Scientist: The target is a DUF4065 domain-containing protein from Arachnia: MTTALDVLKYINEKHRPLGEVQYQKWLYYVQAWSLAWDGVPMFDDRIEAWTMGPVVPAVRLCGRVNGPSDLSAEQRARIDAVVDHYRAWTGNELIDMTHRESPWLEARGDLPESARCTAEVTHESMLREFTAQSLRGEGPKKPPLSHREPDSETVLELAARASRRWSHTLALLAE

The starting minibinder is: SRAAIVKLNFLQNDRYARVVHELVREGKPEEEILKIIAALFLEQATEFPGMSEDEAKEATREFMREVRRNPPGILEYFLRR

Co-folded model of the target and the binder:
């Protein structure tokens, strides 16, 4: 599973964020849009609902960390699309945006805006919010498929596995 | 509703469009492709955060009804993506 550190290394090299507030919000939005576009997270690290918006604690104070990362071309294209969209806002503007979006608000619950909080920003909340944004035509556009073909055997095995797993249940649902 | 969000997330997911493209390229009959689409939908619905198994089955039943009303429509949708 890809880590937030892997993604940050790529972001630092390619996109050069101005500081931690910006790269933390970019990481958050990368995760959110991966869930909205693909139904799976980009990275396995926890996101928490801190006072100044969502934070990935595993990469706090990582500054300009760099080095090799094992990101696929598709992962890189998705990260680029998200960052290119959100670079239009400053770190402070991104904080304000996250404060108005349901994932941070739901994780905070009834806490005052200034209260300290380490509650997790859940995949479900991000999936729900950003799928809704996508349907309203908001946010970055999903990158087109690469003209280079992915492994057909992998794609067909996904189909075969789902069919084997669910064929009986589907027959019952069709009655 | 959670079921509506699952459906829209499913329809936007490139992996399923890719599956449909490959099944068509393999020459699979329409009926087989539609069964596979339903299986993929059910699988995603059962894995959707906060969705119960009963909710996933009901969302899938409704999706299957929608697909059966216009079977070429869902295929055309995915093939255009």
């Amino acid at each position: 599973m890809t880590t937030a550190l892997d993604v940050l290394k790529y972001i630092n090299e390619k996109h050069r964020p101005l500081g931690e507030v910006q790269y933390q919000k970019w990481l958050y939005y990368v995760q959110a849009w991966s869930l909205a576009w693909d139904g799976v997270p980009m990275f396995d690290d926890r996101i928490e609902a801190w006072t100044m918006g969502p934070v990935v604690p595993a990469v706090r104070l990582c500054g300009r960390v760099n080095g090799p990362s094992d990101l696929s071309a598709e992962q890189r294209a998705r990260i680029d699309a998200v960052v290119d969209h959100y670079r239009a806002w400053t770190g402070n503007e991104l904080i304000d945006m996250t404060h108005r979006e349901s994932p941070w608000l739901e994780a905070r619950g009834d806490l005052p805006e200034s209260a300290r909080c380490t509650a997790e920003v859940t995949h479900e909340s991000m999936l729900r919010e950003f799928t809704a944004q996508s349907l309203r035509g908001e946010g970055p556009k999903k990158p087109p498929l690469s003209h280079r073909e992915p492994d057909s055997e992998t794609v067909l095995e996904l189909a075969a596995r789902a069919s084997r797993r669910w064929s009986h249940t589907l027959a019952l649902l069709a009655e | 509703s959670r079921a509506a969000i699952v459906k829209l997330n499913f329809l936007q997911n490139d992996r399923y469009a890719r599956v449909v493209h490959e099944l068509v390229r393999e020459g699979k009959p329409e009926e087989e492709i539609l069964k596979i689409i339903a299986a993929l939908f059910l699988e995603q619905a059962t894995e959707f955060p906060g969705m119960s198994e009963d909710e996933a089955k009901e969302a899938t039943r409704e999706f299957m009804r929608e697909v059966r009303r216009n079977p070429p429509g869902i295929l055309e949708y995915f093939l255009r993506r």

Colleague: All structures and outcomes here are computed, not measured.

Scientist: L40, in the binder's third helix, rests against target L158 and A162. Does L40W strengthen or weaken the complex?

Colleague: It is predicted to weaken it, so the starting design stays the parent. The mutant has no reliable docked structure. Tryptophan may be too bulky for the space.

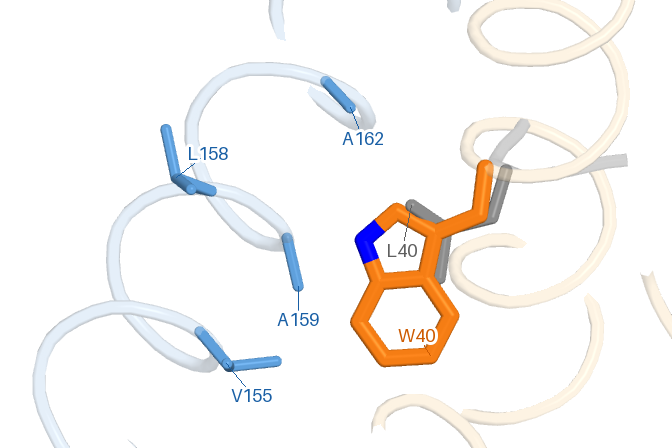
L40W near target V155, L158, A159 and A162, with the old side chain gray, the new one orange and target residues blue. Throughout, dashed lines are the polar contacts of just the one model drawn; the text goes by what most predictions agree on, which may be fewer bonds.

Scientist: Binder D14, in helix 2, has no consistent target contact. How would you characterise D14P?

Colleague: Predicted binding is about unchanged, and the parent stays. Proline meets target L145, but binder Q12 and R18 lose polar contacts, so the effects may cancel.

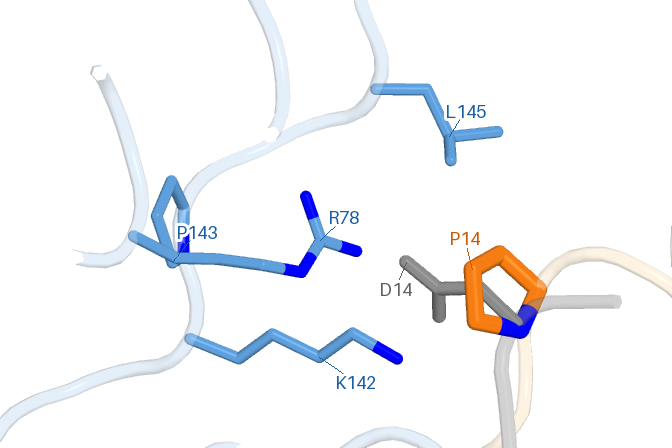
D14P near target R78, K142, P143 and L145.

Scientist: R2, in the binder's first helix, forms a salt bridge with target E124. Does R2G bring stronger binding than the parent's?

Colleague: Yes, stronger binding is predicted, and this becomes the parent. Glycine makes no lasting contact, but binder L8, N9 and Q12 gain contacts with target S134, T131 and W37, respectively, while a few others disappear. Helix 1 may settle better without the bridge.

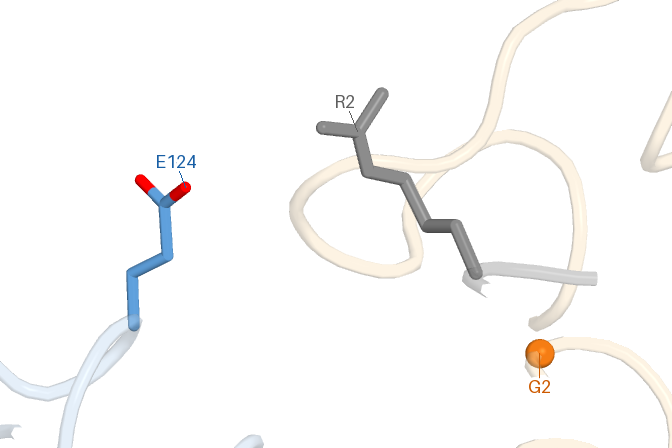
R2G near target E124.

Scientist: Binder E43, in helix 3, pairs with target R161 and R165 and lies against W166. Is the complex stronger or weaker with E43N?

Colleague: Weaker in the model, so it is dropped. Asparagine hydrogen-bonds to R165 and W166 and touches A162, but these neutral contacts probably cannot replace the salt bridges.

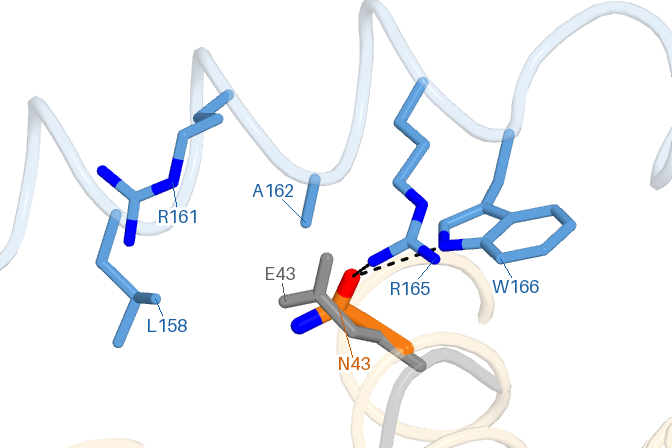
E43N near target R161, A162, R165 and W166.

Scientist: What is the outcome of L40E, at the binder leucine that contacts target L158 and A162?

Colleague: Predicted binding is severely impaired, and the parent stays. No dependable binding mode emerges. Burying a charge against that nonpolar patch is probably costly, and with the tryptophan result, it suggests that both size and hydrophobicity matter here.

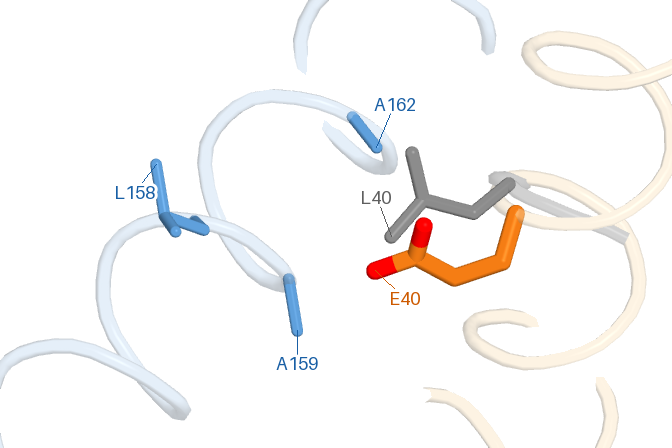
L40E near target L158, A159 and A162.

Scientist: R61, in the binder's fourth helix, only grazes target L173. Does R61N bind more tightly than the parent?

Colleague: No, binding is expected to weaken, so arginine stays. The mutant's placement on the target is uncertain, and such a marginal contact doesn't explain the loss.

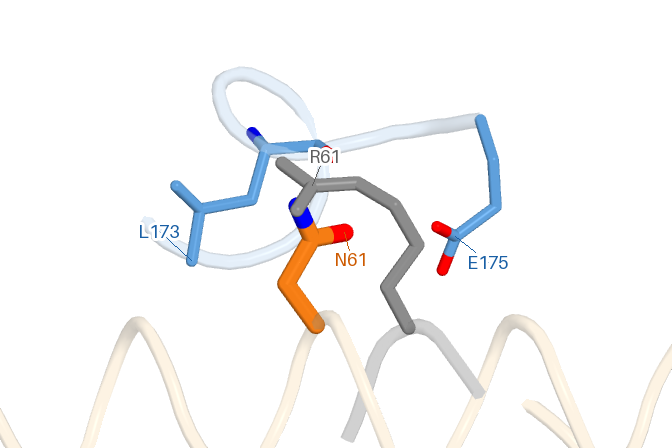
R61N near target L173 and E175.

Scientist: Binder P49, in the loop after helix 3, sits against target E124. Does P49R strengthen or weaken the complex?

Colleague: It weakens the modelled complex and is discarded. Arginine hardly reaches E124 and forms no salt bridge. Binder R61 gains a hydrogen bond to target L173, but N9 and Q12 lose theirs to the target's A36 backbone, and Q12 leaves W37. Proline's rigidity may help position the binder.

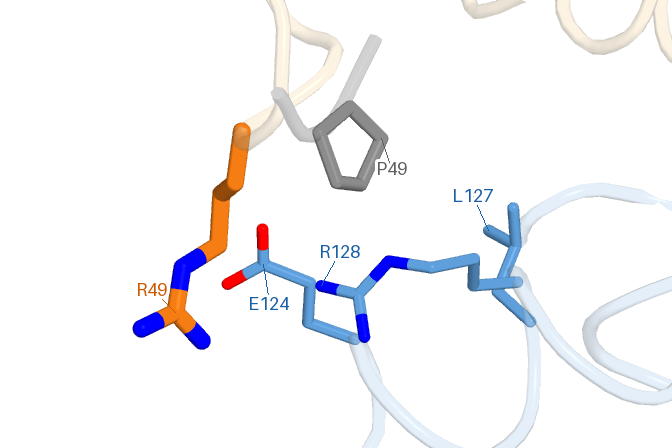
P49R near target E124, L127 and R128.

Scientist: Binder L8, in helix 1, contacts target S134 and L135. The binder's terminal R81 touches target L145 and lies near the similarly charged K142. How does L8Q/R81Q fare?

Colleague: Predicted binding improves greatly, making this the new parent. Q8 keeps leucine's contacts, adds T131 and hydrogen-bonds to S134, while Q81 just brushes L145. Binder F48 also gains target R128, though N9 and Q12 lose some hydrogen bonds. A better polar match at position 8 and less repulsion at 81 could both help, but this mutant cannot separate them.

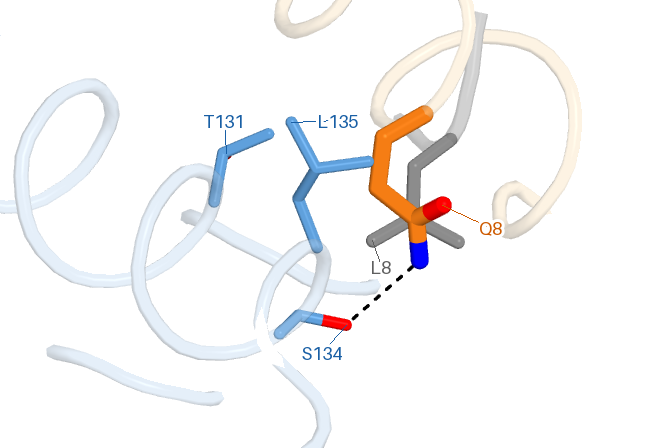
L8Q near target T131, S134 and L135.

Scientist: Binder M64, in helix 4, leans on target A174. Does M64A give stronger binding?

Colleague: No, predicted binding weakens, and methionine stays. Alanine makes no stable contact, presumably being too short. A new contact between binder V19 and target L158 apparently doesn't compensate.

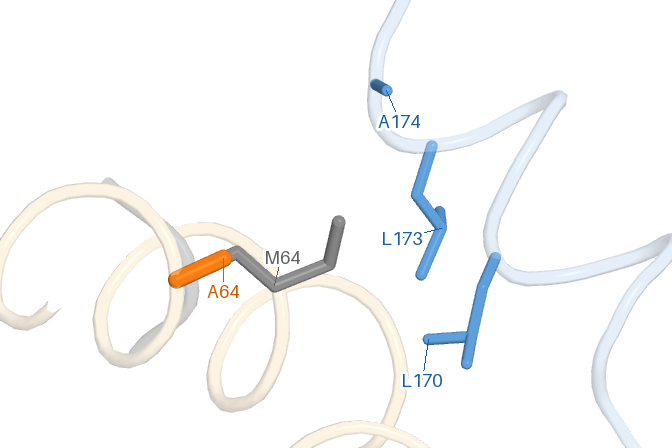
M64A near target L170, L173 and A174.

Scientist: Binder Q8 touches target T131, S134 and L135 and hydrogen-bonds to S134. Does Q8A make the complex stronger or weaker?

Colleague: Much weaker, by prediction, so glutamine stays. Alanine retains only L135, and binder F48 loses target R128, though small gains appear elsewhere. Glutamine's reach and amide both plausibly matter, although this comparison doesn't tell us how much it gained over leucine.

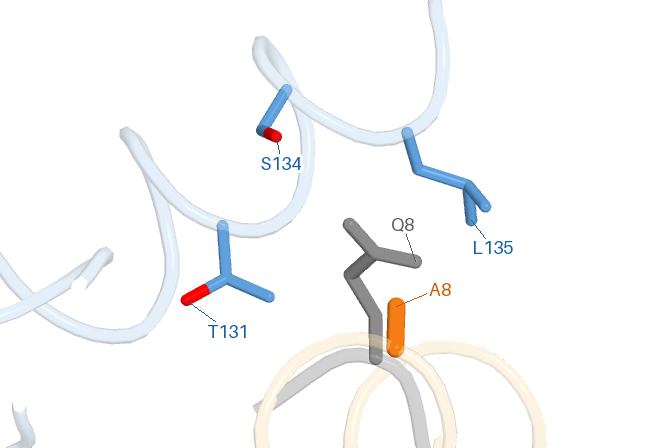
Q8A near target T131, S134 and L135.

Scientist: Binder E43 has a salt bridge to target R165 and contacts W166, while binder T60, in helix 4, touches target L173. How would you describe E43H/T60F?

Colleague: Computed binding is badly impaired, and neither mutation is kept. H43 contacts only L158. F60 spreads over T169, L170 and L173, while binder A38 loses L170. Losing the salt bridge fits the E43N result, but phenylalanine may also crowd the site, so the cause is unresolved.

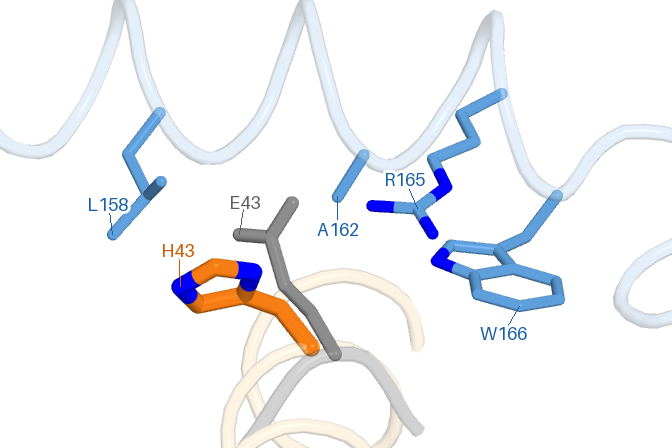
E43H near target L158, A162, R165 and W166.

Scientist: Binder Q12, in helix 1, hydrogen-bonds to target S134 and the A36 backbone and rests on W37. Binder E47, in helix 3, scarcely contacts target R165. Does Q12Y/E47Q outperform the parent?

Colleague: No, far weaker binding is predicted, and the parent stays. The mutant cannot be placed with confidence. A rigid ring might disrupt Q12's hydrogen bonds, but removing a negative charge near R165 could contribute too.

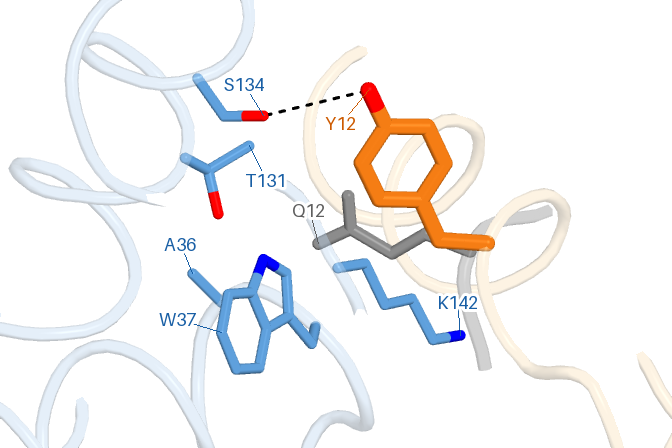
Q12Y near target A36, W37, S134 and K142.

Scientist: Binder R18, in helix 2, forms a salt bridge with target E74 and touches L145. Does R18Y strengthen or weaken the complex?

Colleague: It is predicted to strengthen it and becomes the parent. Tyrosine lies against target L145, E149 and P150 and hydrogen-bonds to the S146 backbone. A broad ring with a polar tip seems to suit this loop well enough to outweigh the lost bridge.

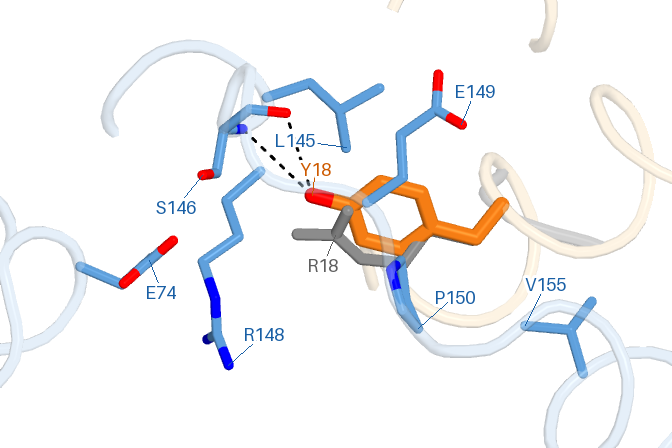
R18Y near target E74, L145, S146, E149 and P150.

Scientist: Binder N13, in the loop before helix 2, touches target D38 and hydrogen-bonds to its backbone. Binder D14 now pairs with target R78 and K142 and contacts L145, though it is close to D38's negative charge. What is the outcome of N13R/D14E?

Colleague: Predicted binding is greatly impaired, so both are dropped. R13 still touches D38 but bonds to the A36 and W37 backbone instead. E14 gains a hydrogen bond to the S146 backbone and keeps R78 and L145, but loses K142 and remains near D38. Binder Q8 also loses packing against target S134. The longer side chains may fit poorly, though neither is isolated, and position 14 tolerated proline in an earlier parent.

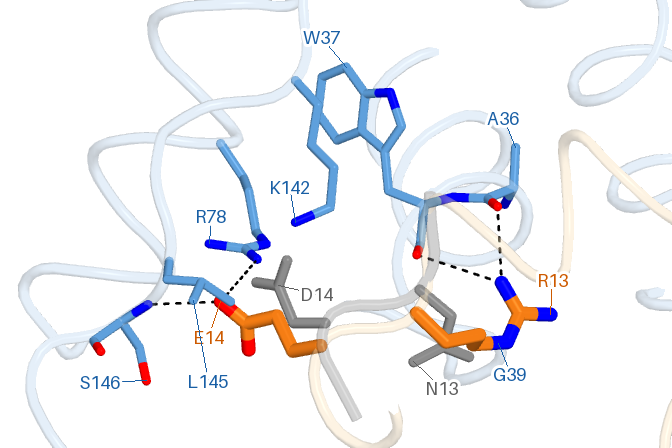
N13R/D14E near target A36, W37, R78, K142, L145 and S146.

Scientist: Binder I36, in helix 3, contacts target A159. Does I36L bring stronger binding?

Colleague: No, modelled binding weakens, and isoleucine stays. Leucine still meets A159, and binder L23, L40 and E43 even gain contacts, so the contacts don't explain the result. Isoleucine's branching may simply fit better.

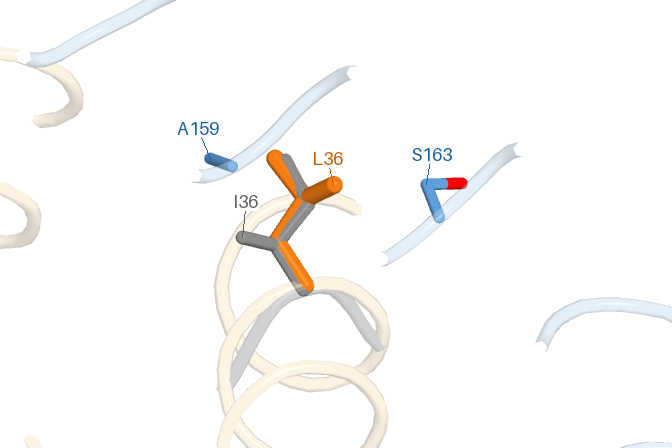
I36L near target A159 and S163.

Scientist: Which design is best overall?

Colleague: R2G/L8Q/R18Y/R81Q, which has a confidently modelled interface and is predicted to bind far better than the start: SGAAIVKQNFLQNDRYAYVVHELVREGKPEEEILKIIAALFLEQATEFPGMSEDEAKEATREFMREVRRNPPGILEYFLRQ

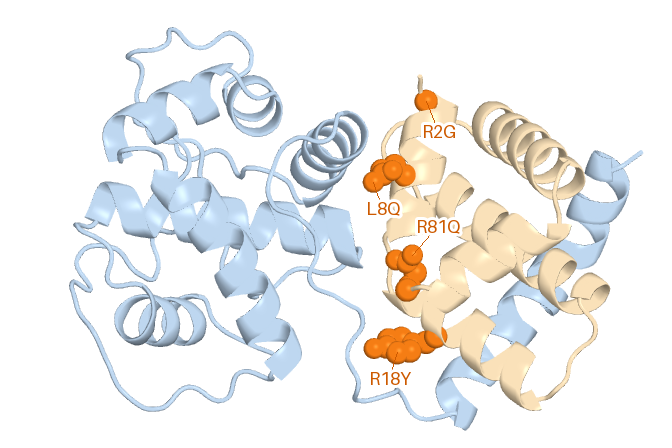
The final complex, with the target pale blue, the binder pale orange and side chains that differ from the start as orange spheres.

Scientist: What does this target want from a binder?

Colleague: The predictions favor nonpolar packing along the target's helical surface from V155 to A174. Binder V19, I36, A38, A39, L40 and L42 cover much of it, with M64 reaching A174. Of those tested, position 40 prefers leucine to a large ring or a charge, 36 prefers isoleucine to leucine, and 64 prefers methionine's length. Beside them, an acidic side chain at 43 suits target R165.

Elsewhere, they favor glutamines at binder 8 and 12, both hydrogen-bonding to target S134, and tyrosine at 18 against the target's L145 to P150 loop. Glycine at 2, proline at 49 and arginine at 61 are preferred for less obvious reasons. Neutral Q81, N13, D14 and Q12 are supported only by paired mutations.

They argue against shortening binder 8 or 64, neutralising 43, and enlarging 13 and 14 together. Salt bridges are best judged individually, since predicted binding improves when those at 2 and 18 are given up but falls when those at 43 are lost.